# Shaping a nanobody against a DUF952 protein

A helix-borne tyrosine marks this site on a DUF952 domain-containing protein from a Chloroflexota bacterium. Around it lie isoleucines, a glutamine, acidic side chains and a loop carrying proline and phenylalanine.

Target sequence: MADITYHGVPQPYWNALAPAEPYVPPDFEREGFIHCTDGSEAISIILTQYHKEDAGEWLVLSIDKSRIAAPVKYEDPAGIFPHVYGPLNRDAIVDVKPIGRASDGTFLLPG

Starting nanobody: QVQLQESGGGLVQPGGSLRLSCAASGTSGMLVLLGWYRQAPGKERELVASIIYRGSTKYAESVEGRFTISRDNVKNTLYLQMNSLKPEDTAMYYCRDEYKRSWGQGTQVTVSS

In silico complex, binder last:
Amino acid sequence: MADITYHGVPQPYWNALAPAEPYVPPDFEREGFIHCTDGSEAISIILTQYHKEDAGEWLVLSIDKSRIAAPVKYEDPAGIFPHVYGPLNRDAIVDVKPIGRASDGTFLLPG
Amino acid sequence: QVQLQESGGGLVQPGGSLRLSCAASGTSGMLVLLGWYRQAPGKERELVASIIYRGSTKYAESVEGRFTISRDNVKNTLYLQMNSLKPEDTAMYYCRDEYKRSWGQGTQVTVSS
């Protein structure tokens, strides 16, 4: 069974990246790691919590943790927020899907 | 930006009780994972308890059975019920949003006769 974690990214940002280059999110230089979230329901809640007011289309990356080349650390007490300490190799990204939104900007739960 | 504000600390005798609150604002949704931490003088900040949005909890061994973490997802408020308080529980208590690793300002709990 694949061991999947999730990461949200604005679609225009994703579309502007060179597809052969390892992925870094917009805030990578400031933070030094990539925020990921275990659980497809939890990533929707996280996106609503922090990005509800950020208009536009967003994508959710499904990331196979076993394929991540950079160091991965769980630094939270529940073990649900892995931090990827380096650029994300593209072959670790196993799916890229738009995430739906309500009219008020809420990111919809899967299903 | 999520803002966290603790309250409910104070001076209490050994064996007493306090209830701490942490109000979260600046968010329109529930927080996925929240924690209470404490820092005693001269010590590092340590996890006391955590709770995820679906309600599963974790406690430090030193407080298990005496402290209860809970949350109100409608009010975005985190609670810590502290019973059977001991002098060793004296610390500044902080709530934390674990996703962003952001802290409140803290509330002082002092257990002394």

All structures and outcomes here are computed by prediction, and none is measured in an assay. Numbering runs sequentially along each chain, without an antibody scheme. Mutations always belong to the binder, and each round is compared with the best so far, called the working design.

## 1. S28D + Y99W

Binder S28 in CDR1 rests against target K52, while Y99 in CDR3 sits among target H35, I46, Y50 and F81. What do an acid and a larger ring do?

Result: Predicted binding is improved, and both mutations enter the working design. W99 keeps the tyrosine's neighbors and adds target C36, while D28 finds no lasting partner. The broader ring may fill the space better, though neither mutation is tested alone.

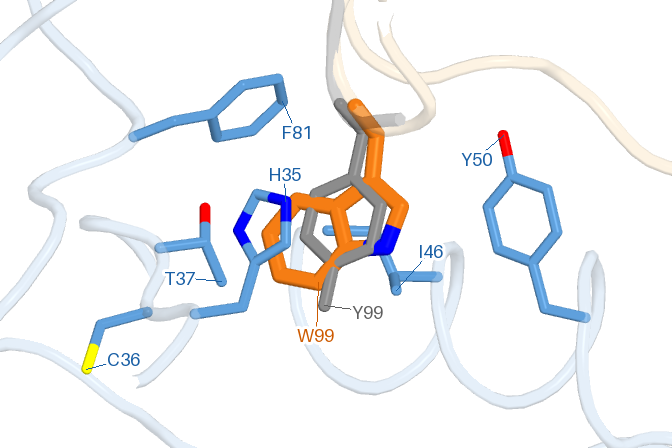
Y99W beside target H35, C36, I46, Y50 and F81, with the old side chain gray, the new one orange and target residues blue. Dashes in these pictures mark polar contacts in a single prediction; only those that persist from model to model count as bonds in the text.

## 2. T27S + W99V

Binder T27 in CDR1 only grazes target Q49, and W99 lies against target H35, C36, I46, Y50 and F81. Can both be smaller?

Result: The variant is predicted to bind far worse and is dropped. It has no reliable modelled placement. Valine probably leaves much of the ring's space empty, but T27S may contribute.

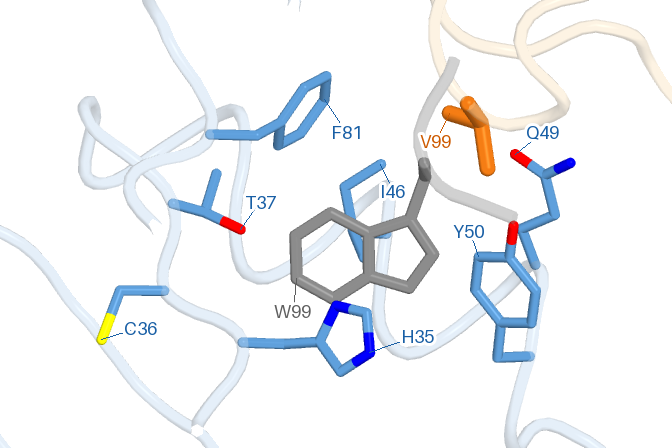
W99V with target H35, I46, Y50 and F81.

## 3. W99M

Can flexible, hydrophobic methionine replace the binder's tryptophan among target H35, C36, I46, Y50 and F81?

Result: Predicted binding is sharply reduced, so W99 stays. The complex cannot be modelled with confidence. This lone mutation suggests that the position needs a broad, flat ring as well as hydrophobicity.

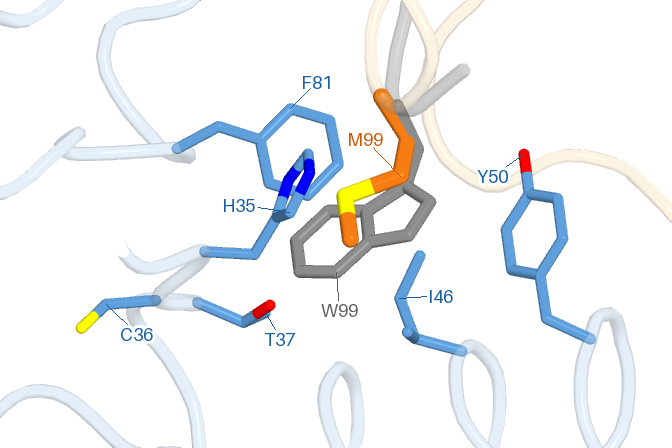
W99M with target H35, C36, I46, Y50 and F81.

## 4. M30Y + R101H

Binder M30 in CDR1 brushes target I45 and Q49. R101 in CDR3 forms a salt bridge with target E75 and leans on H83. How do rings fare here?

Result: The pair is predicted to be very harmful and is discarded. Binder Y30 and T27 gain hydrogen bonds to target Q49. H101 still meets H83, but the salt bridge disappears, a plausible cost of a shorter, mostly neutral side chain.

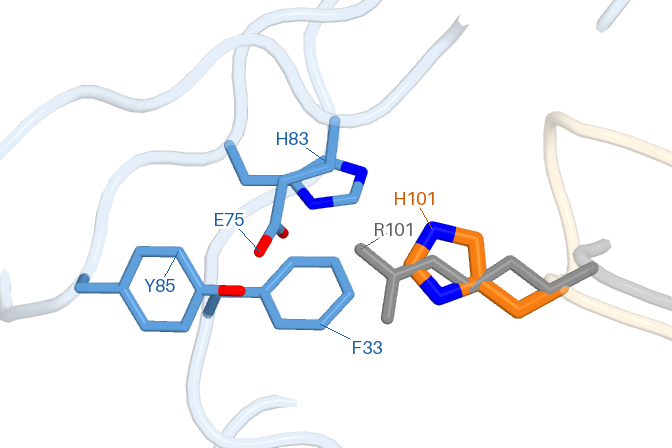
R101H with target F33, E75 and H83.

## 5. V32T

Binder V32 in CDR1 nestles against target A42, I45, I46 and F81. What happens when a methyl becomes a hydroxyl?

Result: Predicted binding is greatly reduced, and V32 remains. T32 hydrogen-bonds to target Q49 but loses A42 and I45, and binder D28 now lies near the like-charged target E53. The new bonds probably cannot repay putting a polar group in a hydrophobic patch.

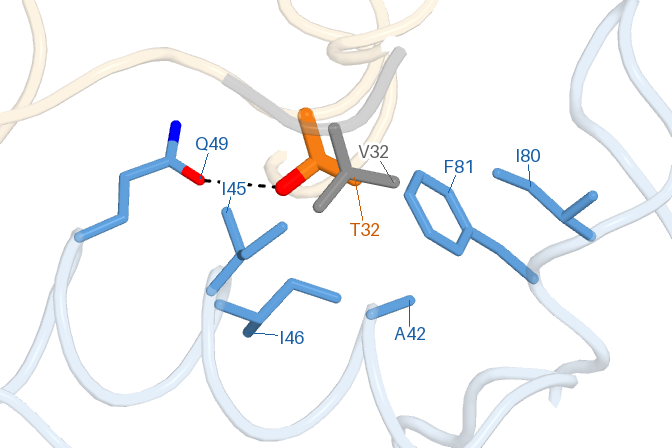
V32T with target A42, I45, I46, Q49 and F81.

## 6. G29D + W99M

Binder G29 in CDR1 has no regular partner, whereas W99 fills the space by target H35, I46, Y50 and F81. What does methionine do alongside an added acid?

Result: This variant is predicted to bind much worse and is set aside, with no dependable docking arrangement. W99M alone has a similar effect, so little can be learned about G29D.

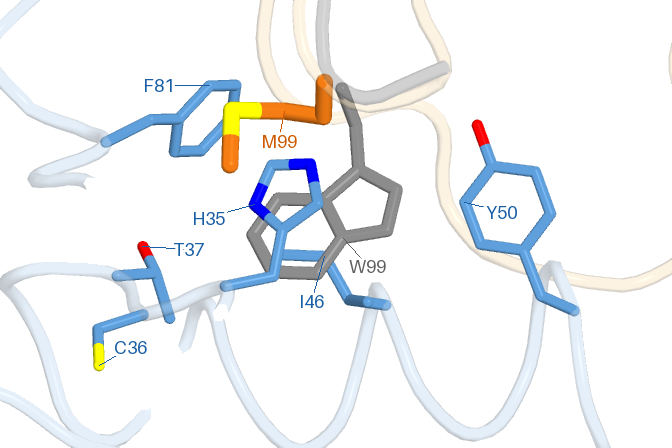
W99M laid onto the earlier design's pose, with target H35, I46, Y50 and F81.

## 7. I52L + E98D

Binder I52 in CDR2 lightly touches target A78 and I80, and E98 in CDR3 lies against target P77 and F81. Do conservative swaps matter?

Result: Predicted binding is strongly reduced, and neither is kept. L52 settles against A78 and I80, but D98 loses F81. Binder V32 also loses target A42, and binder L33 loses target I80. The shorter acid or the reshaped branch may disturb neighboring packing.

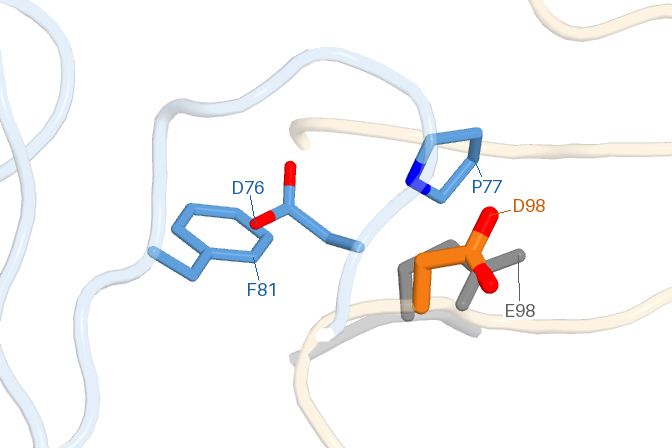
E98D with target D76, P77 and F81.

## 8. D97E + W99Y

Binder D97 in CDR3 hydrogen-bonds to target Y50, which W99 touches along with H35, C36, I46 and F81. What follows from a longer acid and a return to tyrosine?

Result: The combination is predicted to be helpful and joins the working design. E97 bonds to target Q49 and Y50 and rests against the latter. Y99 gives up C36, while binder K100 gains a salt bridge to target E31. Glutamate's reach may explain the gain, but the paired change cannot rank tyrosine against tryptophan.

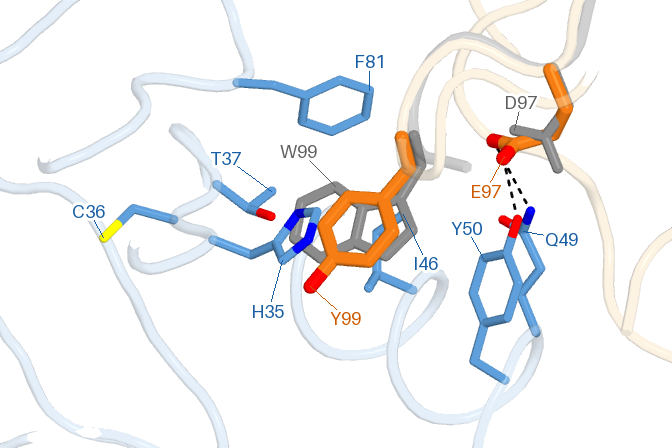
D97E + W99Y with target H35, I46, Q49, Y50 and F81.

## 9. Y53L + E97H

Binder Y53 in CDR2 hydrogen-bonds to target E41 and lies along I45. E97 bonds to target Q49 and Y50. Can leucine and histidine take over?

Result: The model predicts far worse binding and no trustworthy pose, so both are rejected. Leucine lacks the bonding hydroxyl and histidine lacks the carboxylate. Either loss could be responsible.

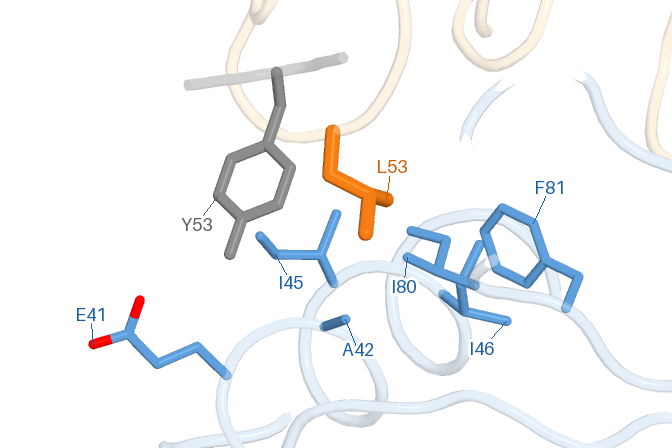
Y53L with target E41, A42 and I45.

## 10. E97V + Y99M

Binder E97 bonds to target Q49 and Y50, and Y99 contacts target H35, I46, Y50 and F81. How do two nonpolar replacements fare?

Result: Predicted binding is heavily reduced, and the working design stands. V97 only skims its partners, and the salt bridge from binder K100 to target E31 is lost. M99 keeps the ring's neighbors and CDR3 gains backbone hydrogen bonds, but these apparently cannot replace the acid and ring together.

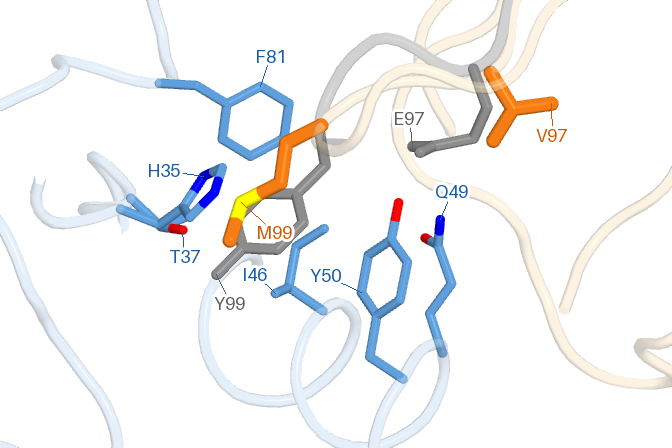
E97V + Y99M with target H35, I46, Q49, Y50 and F81.

## 11. I52K + R54F

In CDR2, binder I52 grazes target A78 and I80, while R54 pairs with target E41. What if the positive charge moves from one position to the other?

Result: The pair is predicted to be highly harmful and is left behind. Binder K52 touches target A78, and F54 lies against E41 without a salt bridge. Binder Y53 also lets go of E41, so losing that acid's polar partners is the likely cause.

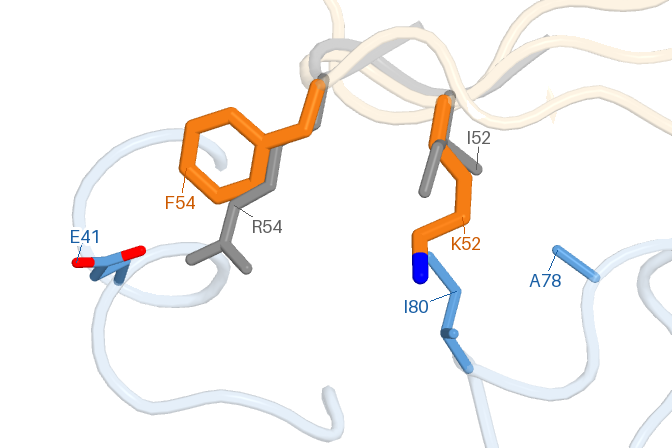
I52K + R54F with target E41, A78 and I80.

## 12. D28N

In the working design, binder D28 now forms a salt bridge with target K52 but sits close to target E53. What does a neutral amide do?

Result: Predicted binding is improved, and N28 is carried forward. It contacts target T48, Q49 and K52 and hydrogen-bonds with Q49, as does the backbone of binder G26. Although binder E97 loses its bond to Q49, relieving repulsion and gaining a hydrogen-bond donor seem to outweigh the lost salt bridge.

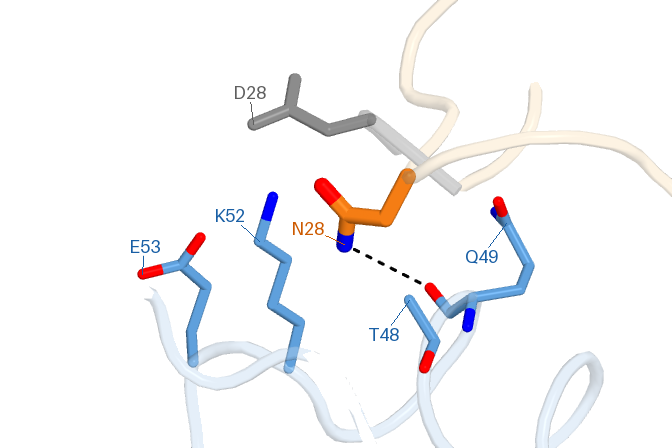
D28N with target T48, Q49, K52 and E53.

## 13. G29N + I52L

Binder G29 just brushes target Q49, and I52 rests on target A78. What do another amide and a shifted branch bring?

Result: The variant is predicted to bind worse and is not adopted. L52 keeps A78, and N29 bonds to the backbone of target T48. However, binder G26 and N28 lose their backbone bonds to Q49, suggesting that the new side chain displaces its neighbors.

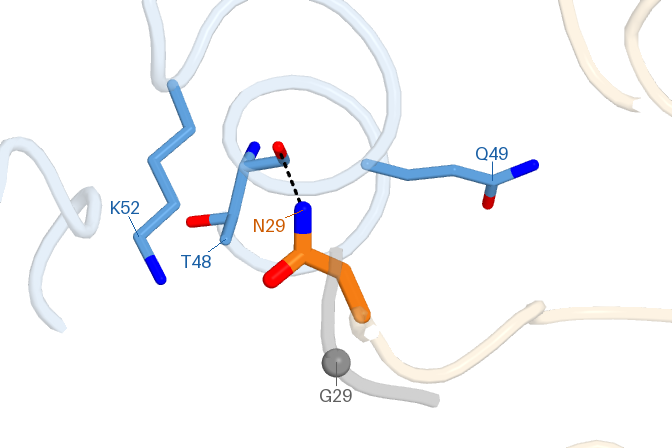
G29N with target T48, Q49 and K52.

## 14. L31A + E97N

Binder L31 in CDR1 lies against target Q49, and E97 bonds to target Y50. Do a shorter side chain and an uncharged one suffice?

Result: Predicted binding is greatly reduced, so both are dropped. N97 retains the bond, but A31 hardly reaches Q49. Binder G26 loses its bond to Q49, and binder K100 its salt bridge to target E31. Lost packing, lost charge or both may be at fault.

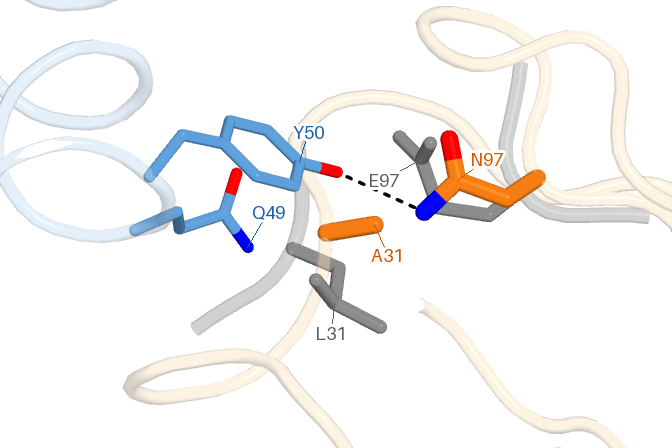
L31A + E97N with target Q49 and Y50.

## 15. N28S + K100R

Binder N28 touches target T48 and K52 and bonds with Q49. K100 in CDR3 pairs with target E31 and leans on Y50. Are serine and arginine equivalent to them?

Result: The pair is predicted to be harmful, and the working design holds. S28 keeps only K52, while R100 keeps Y50 but loses the salt bridge. Serine may be too short, and arginine may have the wrong geometry despite its charge.

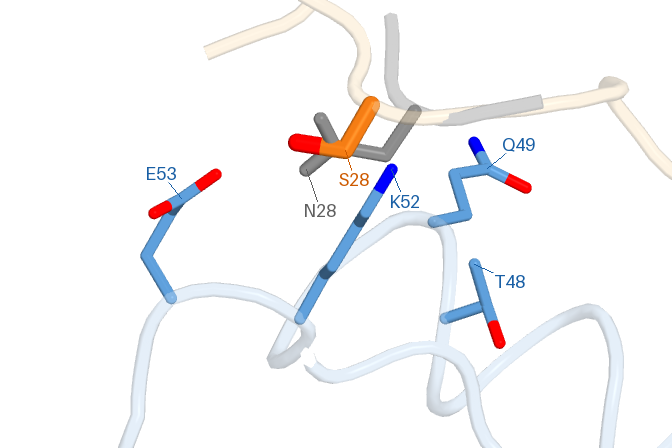
N28S with target T48, Q49, K52 and E53.

## 16. L33H + R54K

Binder L33 in CDR1 contacts target D76, P77, A78, I80 and F81, and R54 pairs with target E41. What do histidine and lysine change?

Result: Predicted binding is essentially unchanged, and the pair is not carried forward. H33 keeps those contacts and bonds to D76 and the A78 backbone, perhaps offsetting the cost of burying a polar ring. K54 preserves the salt bridge.

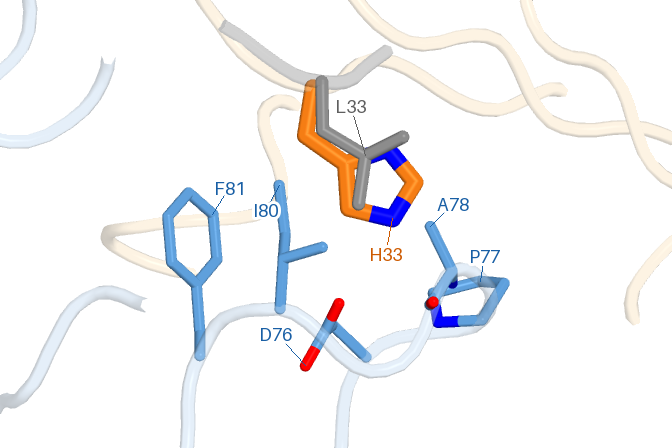
L33H with target D76, P77, A78, I80 and F81.

## What this target wants

The best design comes from round 12 and differs from the start by S28N + D97E. It is predicted to bind far better, with a confidently modelled interface.

Final nanobody: QVQLQESGGGLVQPGGSLRLSCAASGTNGMLVLLGWYRQAPGKERELVASIIYRGSTKYAESVEGRFTISRDNVKNTLYLQMNSLKPEDTAMYYCREEYKRSWGQGTQVTVSS

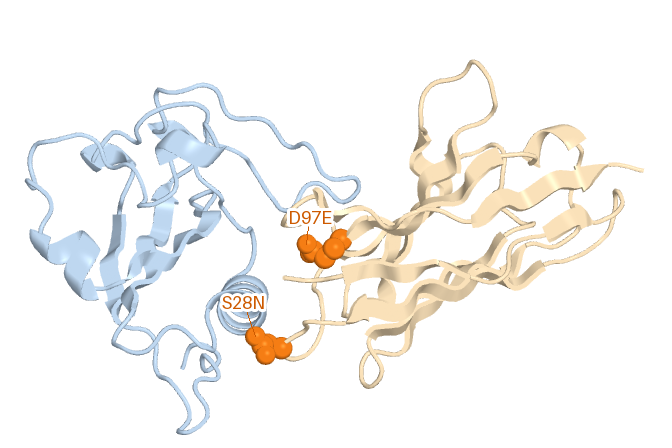
The final complex, with the target pale blue, the binder pale orange and side chains that differ from the start as orange spheres.

The predictions favor an aromatic ring at binder position 99, against target H35, I46, Y50 and F81, and hydrophobic valine at 32, against I45, I46 and F81. They favor asparagine at 28, bonding with target Q49, and glutamate at 97, bonding with Y50. Leucine or histidine at 33 can cover the target loop around P77.

On the weaker evidence of paired mutations, they also favor keeping partners for the target's acids: binder Y53 and a positive residue at 54 for E41, K100 for E31, and R101 for E75. They disfavor nonaromatic residues at 99, a hydroxyl at 32, an acid at 28 near target E53, and new hydrogen bonds that come at the expense of existing packing.